Editing a minibinder against a bacterial zinc-finger protein

The starting design is a 93-residue minibinder that sits against strands and neighbouring loops of its target, a transcription factor zinc-finger domain-containing protein from Gammaproteobacteria. All structures and outcomes here are computed predictions, with no experimental check.

Target sequence: MSCPLCGNTNALEDLSFGGGLRIYCEPCGGFYRISTTLNALADGKAYDTERTRARLKKKRETDKLEDQEPALGAEDKDLLVEPN

Starting binder: SRRRYKRRLLKIFKRIVEEKAEKLAEEGEAPEGSIRVPSNMKAFREEFEKIKKVGEITEDSLKELLEYLVKNGSITVSPSFLIQFFEQQLDQL

Computed backbone of the complex, before any changes:
Amino acid sequence: MSCPLCGNTNALEDLSFGGGLRIYCEPCGGFYRISTTLNALADGKAYDTERTRARLKKKRETDKLEDQEPALGAEDKDLLVEPN
Amino acid sequence: SRRRYKRRLLKIFKRIVEEKAEKLAEEGEAPEGSIRVPSNMKAFREEFEKIKKVGEITEDSLKELLEYLVKNGSITVSPSFLIQFFEQQLDQL
């Protein structure tokens, strides 16, 4: 699939995950989630790839959650930009 | 043929992943129908490249690869996800 953040065609979605998107994209640092709410807000828009990658990296470094990947939620809608 | 070889490897990997997930669930180390993988699986790909360079890929080498992967695993996924990831790596052969 195409990564919604960067367009990497080798991304994978975990279809067994409920309540949003769980995606593996190696250029974006590995596993991440997008909430159902943010995914709806993103309709017709794009993510700022570099800002989003930086935010995911920060979340991975600060959260220290052993069994969780970083999540993007409604609070992250500032990462959305108009598509070119 | 190379296509049959890849299918055989995929069947072997599917079986060993499913067996590992069952064993982990029986031991109480993972939820039923799940396995843990690293948040970044680049290391898995690098180990697989080393195995490919040695020669024919064997069931034992795939078991060692799986043990390497789950040793440091923190992200809970289904066996089907891990099988899809492995299939993607095989398509690059």
């Amino acid at each position: 699939m195409s990564c919604p953040l960067c367009g990497n065609t080798n991304a994978l979605e975990d279809l067994s995950f409920g309540g949003g998107l769980r995606i593996y994209c190696e250029p974006c640092g590995g596993f991440y989630r997008i909430s159902t709410t943010l995914n709806a807000l993103a309709d017709g828009k794009a993510y700022d790839t570099e800002r989003t990658r930086a935010r995911l990296k920060k979340k991975r470094e600060t959260d220290k959650l052993e069994d969780q990947e970083p999540a993007l939620g409604a609070e992250d809608k500032d990462l959305l930009v108009e598509p070119n | 043929s190379r296509r049959r070889y890849k299918r055989r490897l995929l069947k072997i990997f599917k079986r060993i992943v499913e067996e590992k997930a069952e064993k982990l669930a029986e031991e109480g180390e993972a939820p039923e129908g799940s396995i843990r993988v690293p948040s970044n699986m680049k290391a898995f790909r690098e180990e697989f490249e080393k195995i490919k360079k040695v020669g024919e890929i064997t069931e034992d080498s795939l078991k060692e690869l799986l043990e390497y992967l789950v040793k440091n695993g923190s992200i809970t996924v289904s066996p089907s996800f891990l099988i899809q990831f492995f299939e993607q790596q095989l398509d690059q052969l």

The binder's Val37, Met41, Ile75 and Val77 gather around target Phe31, while the backbones of Ser39, Met41 and Thr76 hydrogen-bond to target Phe31, Tyr24 and Arg22, respectively. The binder's fourth helix lays Phe81, Phe85 and Gln88 around target Leu12, and its second helix brings Lys42 and Arg45 to target Glu26. Each step edits the working design, meaning the best one so far.

Step 1 puts leucine in place of Phe48, in the binder's second helix, and glutamine in place of Leu93, at its C-terminus. Neither old residue has a lasting contact with the target. The pair is a predicted gain for binding, and both edits enter the working design. The new residues also stay off the target, and binder Phe81 loses its contact with target Tyr24. The contacts don't explain the gain, and neither edit can be credited alone.

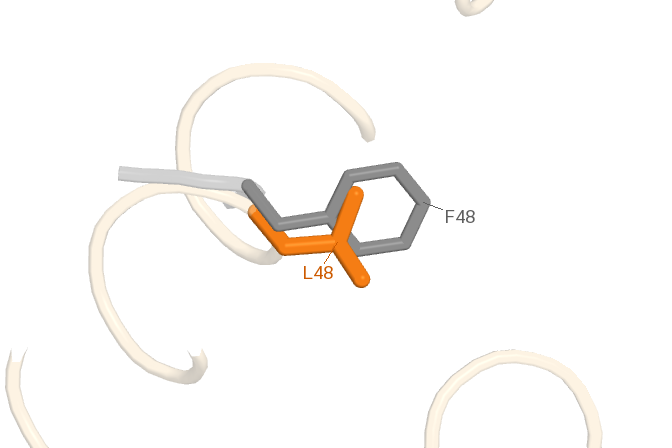
Leucine in place of binder Phe48, with the old side chain gray and the new one orange; target residues, blue in close-ups, are too distant to appear here. The close-ups each come from a single predicted structure, whose polar contacts are dashed; the text counts only contacts that most of the models share.

Step 2 tries threonine in place of Ser74, a residue in the binder's second strand that only grazes target Asp67. This edit is expected to leave affinity intact, so serine stays. The threonine rests against target Glu66 and hydrogen-bonds to its backbone, but an extra hold on this loop apparently adds little.

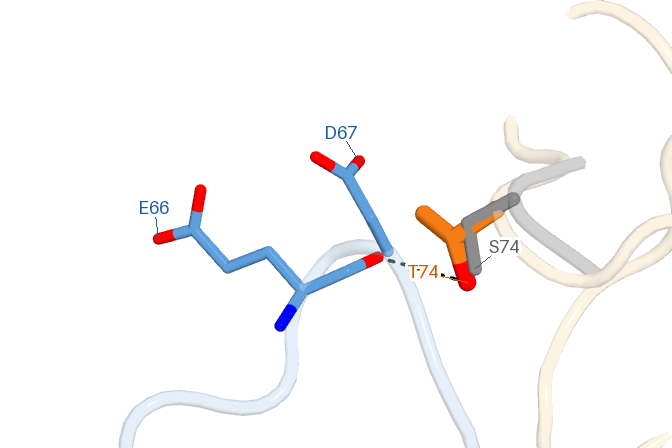
Threonine in place of binder Ser74, with target Glu66 and Asp67.

Step 3 puts glutamine in place of Asn40, a binder loop residue that hydrogen-bonds to the backbone of target Gly29. Predicted affinity declines from that of the working design, and the edit is dropped. Glutamine only brushes target Tyr24 and Gly29. Binder Phe81 regains target Tyr24, but the backbone bond from Ser39 to target Phe31 goes, as do the contacts of Lys42 with target Glu26 and Ile75 with target Gln68. The longer side chain may fit poorly here and unsettle its neighbours.

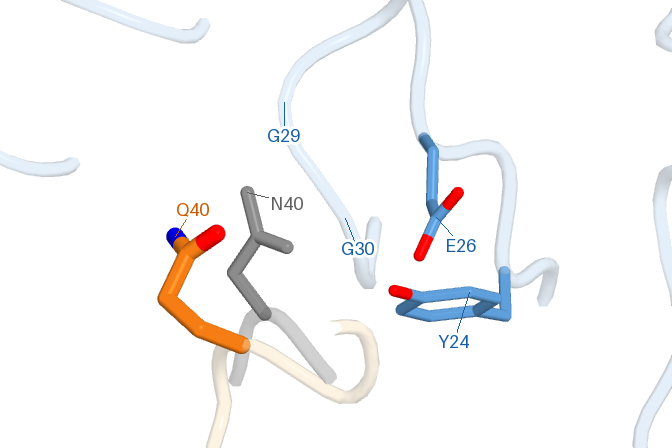
Glutamine in place of binder Asn40, with target Tyr24, Glu26, Gly29 and Gly30.

Step 4 combines phenylalanine in place of Met41 with tyrosine in place of Gln84. The loop methionine lies against target Tyr24 and Phe31, and the fourth-helix glutamine skims target Leu12 and Glu13. This variant shows a loss in computed affinity and is set aside. Phe41 keeps the methionine's contacts, Tyr84 leans on target Leu12, and binder Asn40 settles against target Gly29 and Gly30. However, binder Val37, Phe81 and Phe85 let go of target Phe31, Glu13 and Tyr24, respectively. Added bulk may disturb the packing, though this step cannot say which ring is responsible.

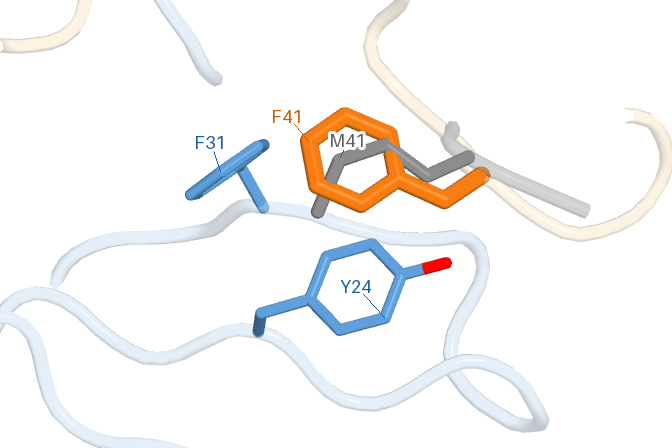
Phenylalanine in place of binder Met41, with target Tyr24 and Phe31.

Step 5 puts tyrosine in place of Arg45, which forms a salt bridge with target Glu26, and asparagine in place of Ser78, a binder loop residue just within reach of target Ser16. This form is predicted to perform far worse than the working design, and neither edit is kept. Tyr45 touches and hydrogen-bonds to target Glu26, and Asn78 rests on target Ser16, while binder Met41 loses target Phe31 and Lys42 loses target Glu26. A neutral phenol is plausibly a poor substitute for a positive charge beside a carboxylate, but the asparagine could also contribute.

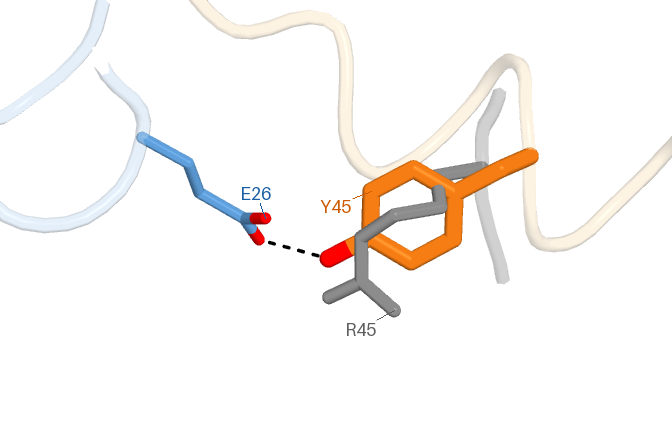
Tyrosine in place of binder Arg45, with target Glu26.

Step 6 tries histidine in place of Asn40, the binder's hydrogen-bond partner for target Gly29. The substitution reduces modelled affinity, so asparagine stays. Histidine lies against target Glu26 and Gly29 without making that bond. Binder Ser74 picks up target Asp67, Phe81 trades target Glu13 for Tyr24, and Lys42 comes away from target Glu26. Like glutamine, the ring may be too large for this spot.

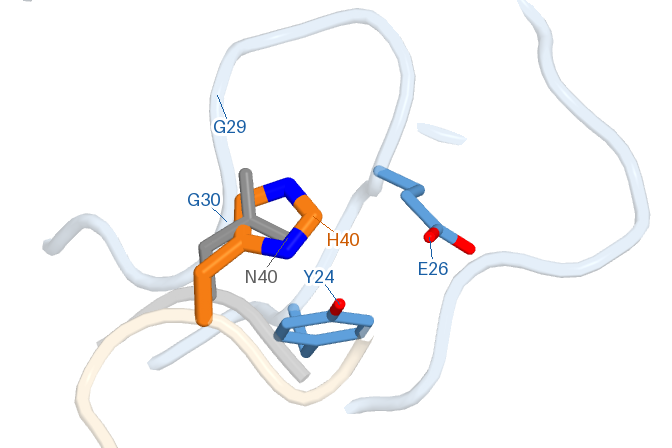
Histidine in place of binder Asn40, with target Tyr24, Glu26, Gly29 and Gly30.

Step 7 puts glycine in place of Asn40, removing the side chain that reaches target Gly29. This is a predicted loss for binding and is not kept. Glycine makes no lasting target contact. Binder Ser39 and Met41 lose their backbone bonds to the target and Val37 leaves target Phe31, although Ser78 gains a hydrogen bond to target Asp14 and Phe81 regains target Tyr24. Bulk cannot be the problem here; more likely, glycine's flexibility loosens a loop whose backbone is part of the interface.

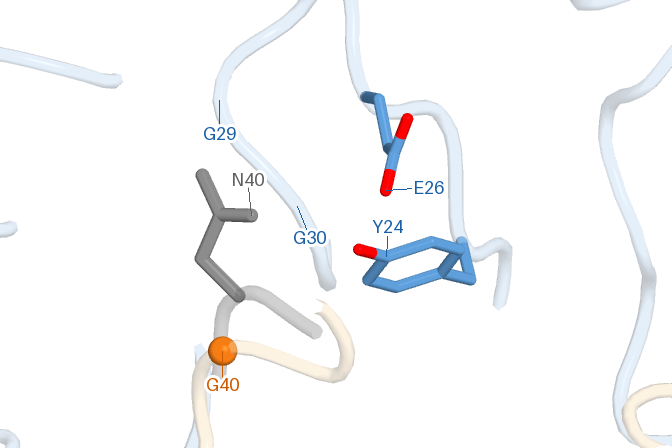
Glycine in place of binder Asn40, with target Tyr24, Glu26, Gly29 and Gly30.

Step 8 tries leucine in place of Gln84, which lightly touches target Leu12 and Glu13. The edit is expected to leave affinity where it is, and glutamine stays. Leucine only grazes target Leu12, while binder Asn40 gains contact with target Gly29. The leucine probably buries too little surface for its hydrophobicity to pay.

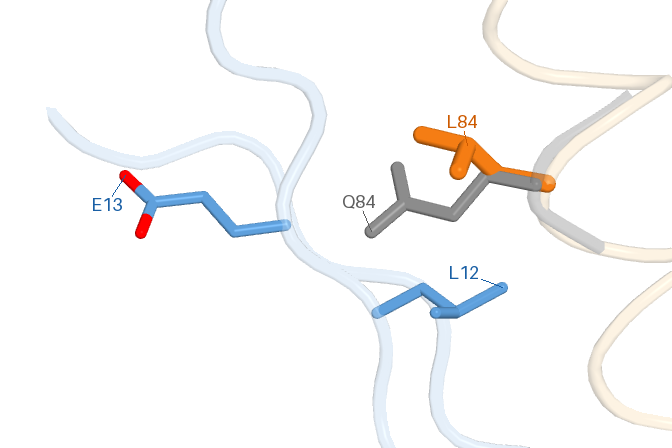
Leucine in place of binder Gln84, with target Leu12 and Glu13.

Step 9 puts leucine in place of Met41, which sits against target Tyr24 and Phe31. Predicted affinity shows no departure from the working design, which keeps methionine. Leucine reaches the same rings and preserves the backbone bond to target Tyr24, suggesting that a similarly sized hydrophobic side chain can do the same job.

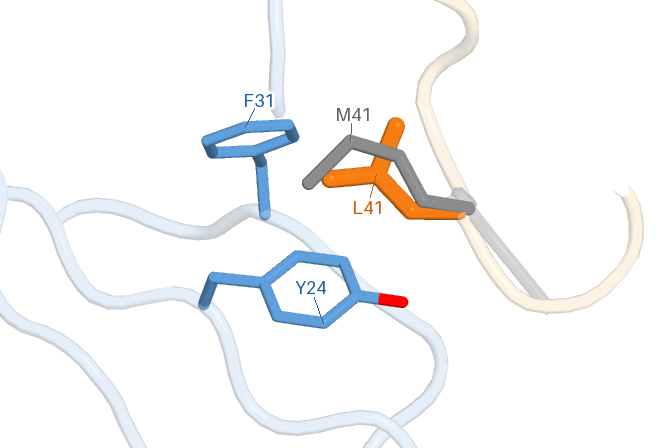
Leucine in place of binder Met41, with target Tyr24 and Phe31.

Step 10 tries phenylalanine in place of Met41 on its own, again at the contact with target Tyr24 and Phe31. The variant shows no change in computed affinity and is not adopted. Phe41 retains the methionine's contacts. Binder Val37 loses target Phe31, and target Tyr24 meets binder Phe81 instead of Phe85. Since this ring is tolerated, the loss in step 4 probably comes from Tyr84, either alone or in combination with it.

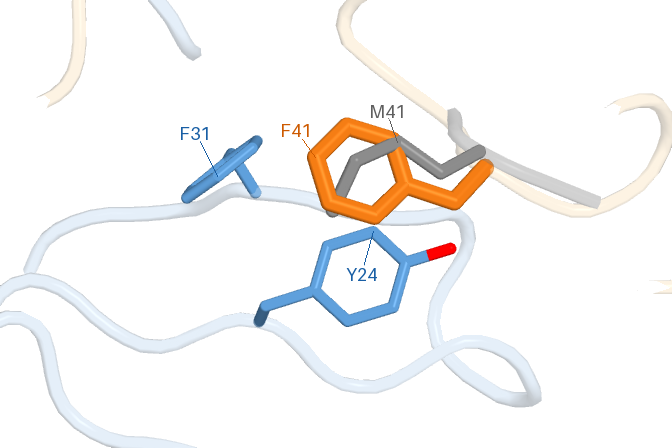
Phenylalanine in place of binder Met41, with target Tyr24 and Phe31.

Step 11 puts alanine in place of Lys52, in the binder's second helix and without a stable target contact. The alanine form is predicted to perform better than the working design and replaces it. Alanine doesn't engage the target either, and the unchanged contacts offer no explanation. Its strong preference for helices might steady the segment carrying binder Lys42 and Arg45.

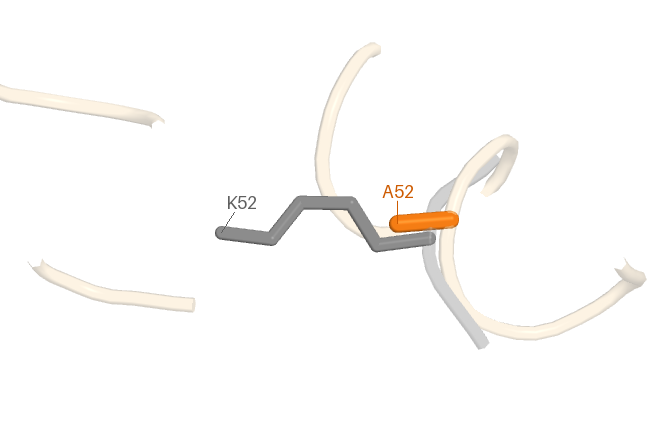
Alanine in place of binder Lys52, with no target residue near enough to draw.

Step 12 puts glutamate in place of Tyr68, in the binder's third helix and likewise off the interface. The substitution enhances predicted affinity and is carried forward. Glutamate makes no lasting target contact, though binder Asn40 now nestles against target Gly29. The effect is presumably indirect, perhaps through the binder's fold or surface charge.

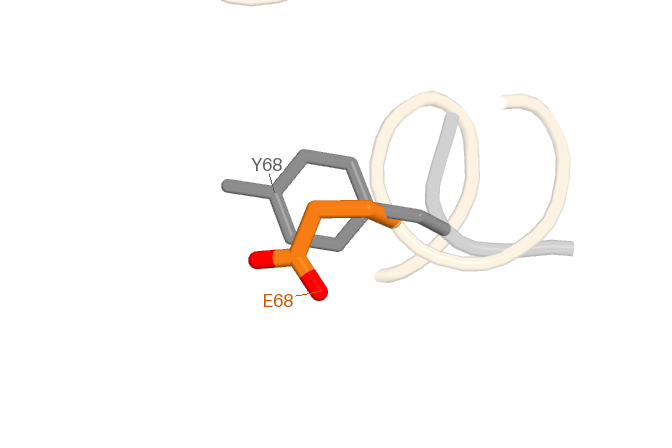
Glutamate in place of binder Tyr68, with no target residue near enough to draw.

Step 13 tries leucine in place of Ile75, which reaches from the binder's second strand to target Phe31, Gln68 and Glu69. The edit is predicted to be binding-neutral, so isoleucine stays. Leucine keeps those partners and adds target Asp67, suggesting that the exact branching of this aliphatic side chain matters little.

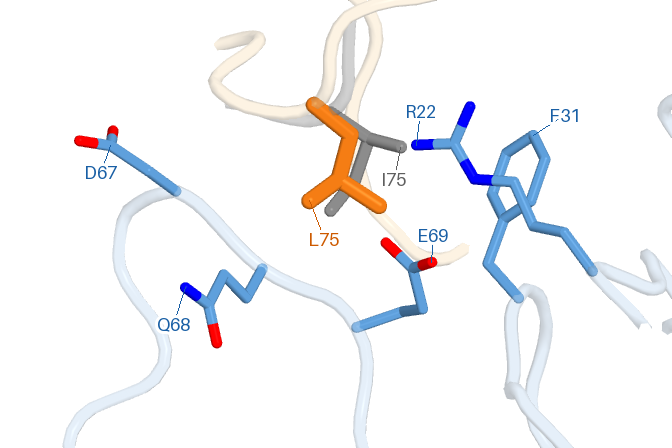
Leucine in place of binder Ile75, with target Arg22, Phe31, Asp67, Gln68 and Glu69.

Step 14 puts histidine in place of Phe81, whose ring lies among target Leu12, Glu13, Asp14 and Phe31. This edit is expected to lower affinity sharply and is discarded. The binder adopts a different pose, with His81 against target Met1. A smaller, more polar ring probably cannot replace the hydrophobic packing on target Leu12 and Phe31, which suggests that Phe81 anchors the original arrangement.

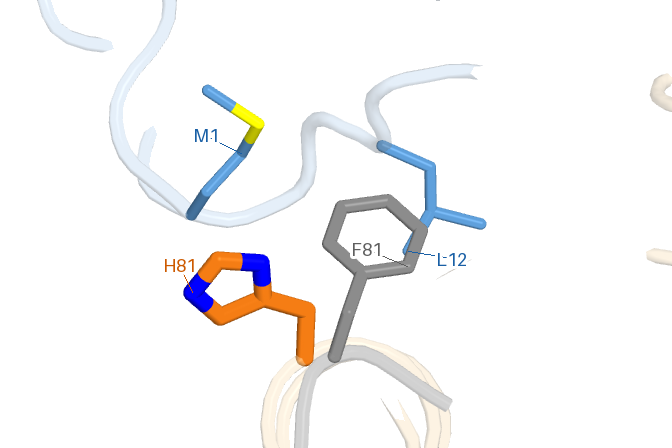
Histidine in place of binder Phe81, with the old binder laid onto the new pose and target Met1 and Leu12 drawn.

Step 15 tries asparagine in place of Gln88, which touches target Asn10 and Leu12 and hydrogen-bonds to the backbone of the former. Modelled affinity stays level with the working design, and glutamine remains. The shorter amide keeps the bond but gives up the packing. Binder Gln92 now touches and hydrogen-bonds to target Asn10, which may make up the difference.

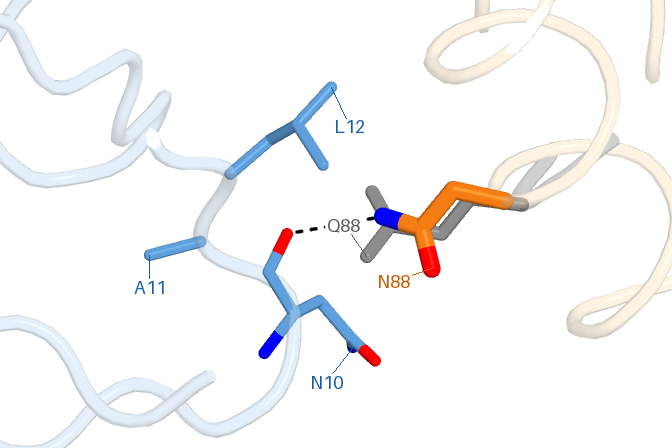
Asparagine in place of binder Gln88, with target Asn10, Ala11 and Leu12.

Step 16 puts valine in place of Ile75, shortening the side chain that meets target Phe31, Gln68 and Glu69. The variant gives no change in predicted affinity and is not kept. Valine holds on to target Phe31 alone. Together with the leucine result, this suggests that contact with the target's Asp67 to Glu69 loop contributes little from this position.

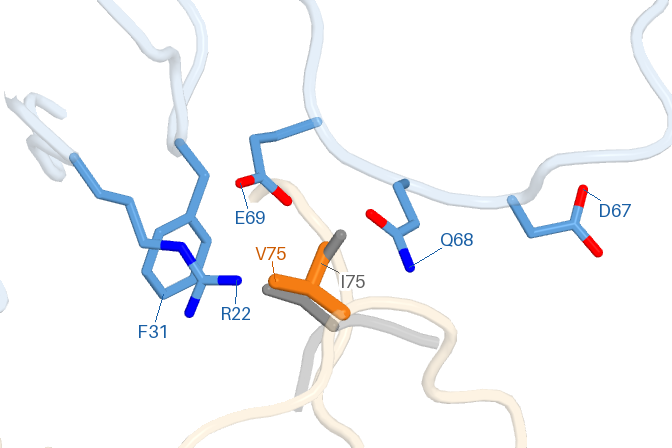
Valine in place of binder Ile75, with target Arg22, Phe31, Asp67, Gln68 and Glu69.

Step 17 combines serine in place of Asn40, which touches and hydrogen-bonds to target Gly29, with isoleucine in place of Val70, a third-helix residue off the interface. This form is predicted to perform on a par with the working design, so neither edit is taken. Serine only skims target Tyr24, Gly29 and Gly30, Ile70 stays off the target, and binder Ser39 gains a hydrogen bond to target Arg60. The bond to Gly29 thus seems dispensable in this setting. Serine may avoid both crowding and excess flexibility, though the new bond, Ile70 or the edits kept earlier could be compensating.

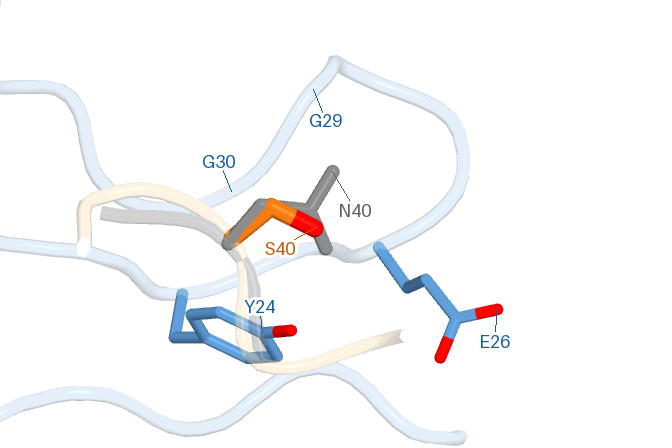
Serine in place of binder Asn40, with target Tyr24, Glu26, Gly29 and Gly30.

The best design overall comes from step 12. It carries leucine in place of Phe48, alanine in place of Lys52, glutamate in place of Tyr68 and glutamine in place of Leu93. It is predicted to bind far better than the start, and its interface is modelled with confidence.

Final binder: SRRRYKRRLLKIFKRIVEEKAEKLAEEGEAPEGSIRVPSNMKAFREELEKIAKVGEITEDSLKELLEELVKNGSITVSPSFLIQFFEQQLDQQ

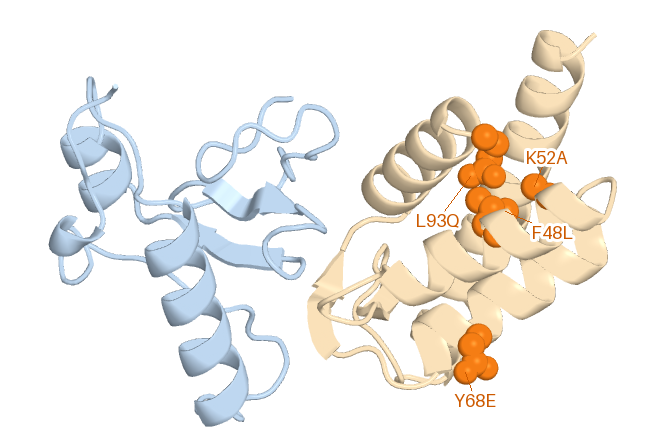
The whole final complex, with the target pale blue, the binder pale orange and the side chains that differ from the start as orange spheres.

For this target, the predictions favor hydrophobic cover over its Leu12, Tyr24 and Phe31, supplied by binder Val37, Met41, Ile75, Val77, Phe81 and Phe85. Phenylalanine is worth keeping at 81, whereas 41 also accepts leucine or phenylalanine, and 75 leucine or valine. Around that patch, the favored design keeps the backbone hydrogen bonds of binder Ser39, Met41 and Thr76, an amide at 88 for target Asn10, and arginine at 45 for target Glu26. Binder position 40 appears to suit a compact polar residue, asparagine or possibly serine.

The predictions argue against histidine at binder position 81 and against glutamine, histidine or glycine at 40. Tyrosine at 45 or 84 is also suspect, though each appears only in a paired edit. Extra contacts with the target's Glu66 and Asp67 bring no predicted benefit. Every computed gain comes from residues with no lasting target contact, so the predictions favor preserving this interface while refining the scaffold behind it.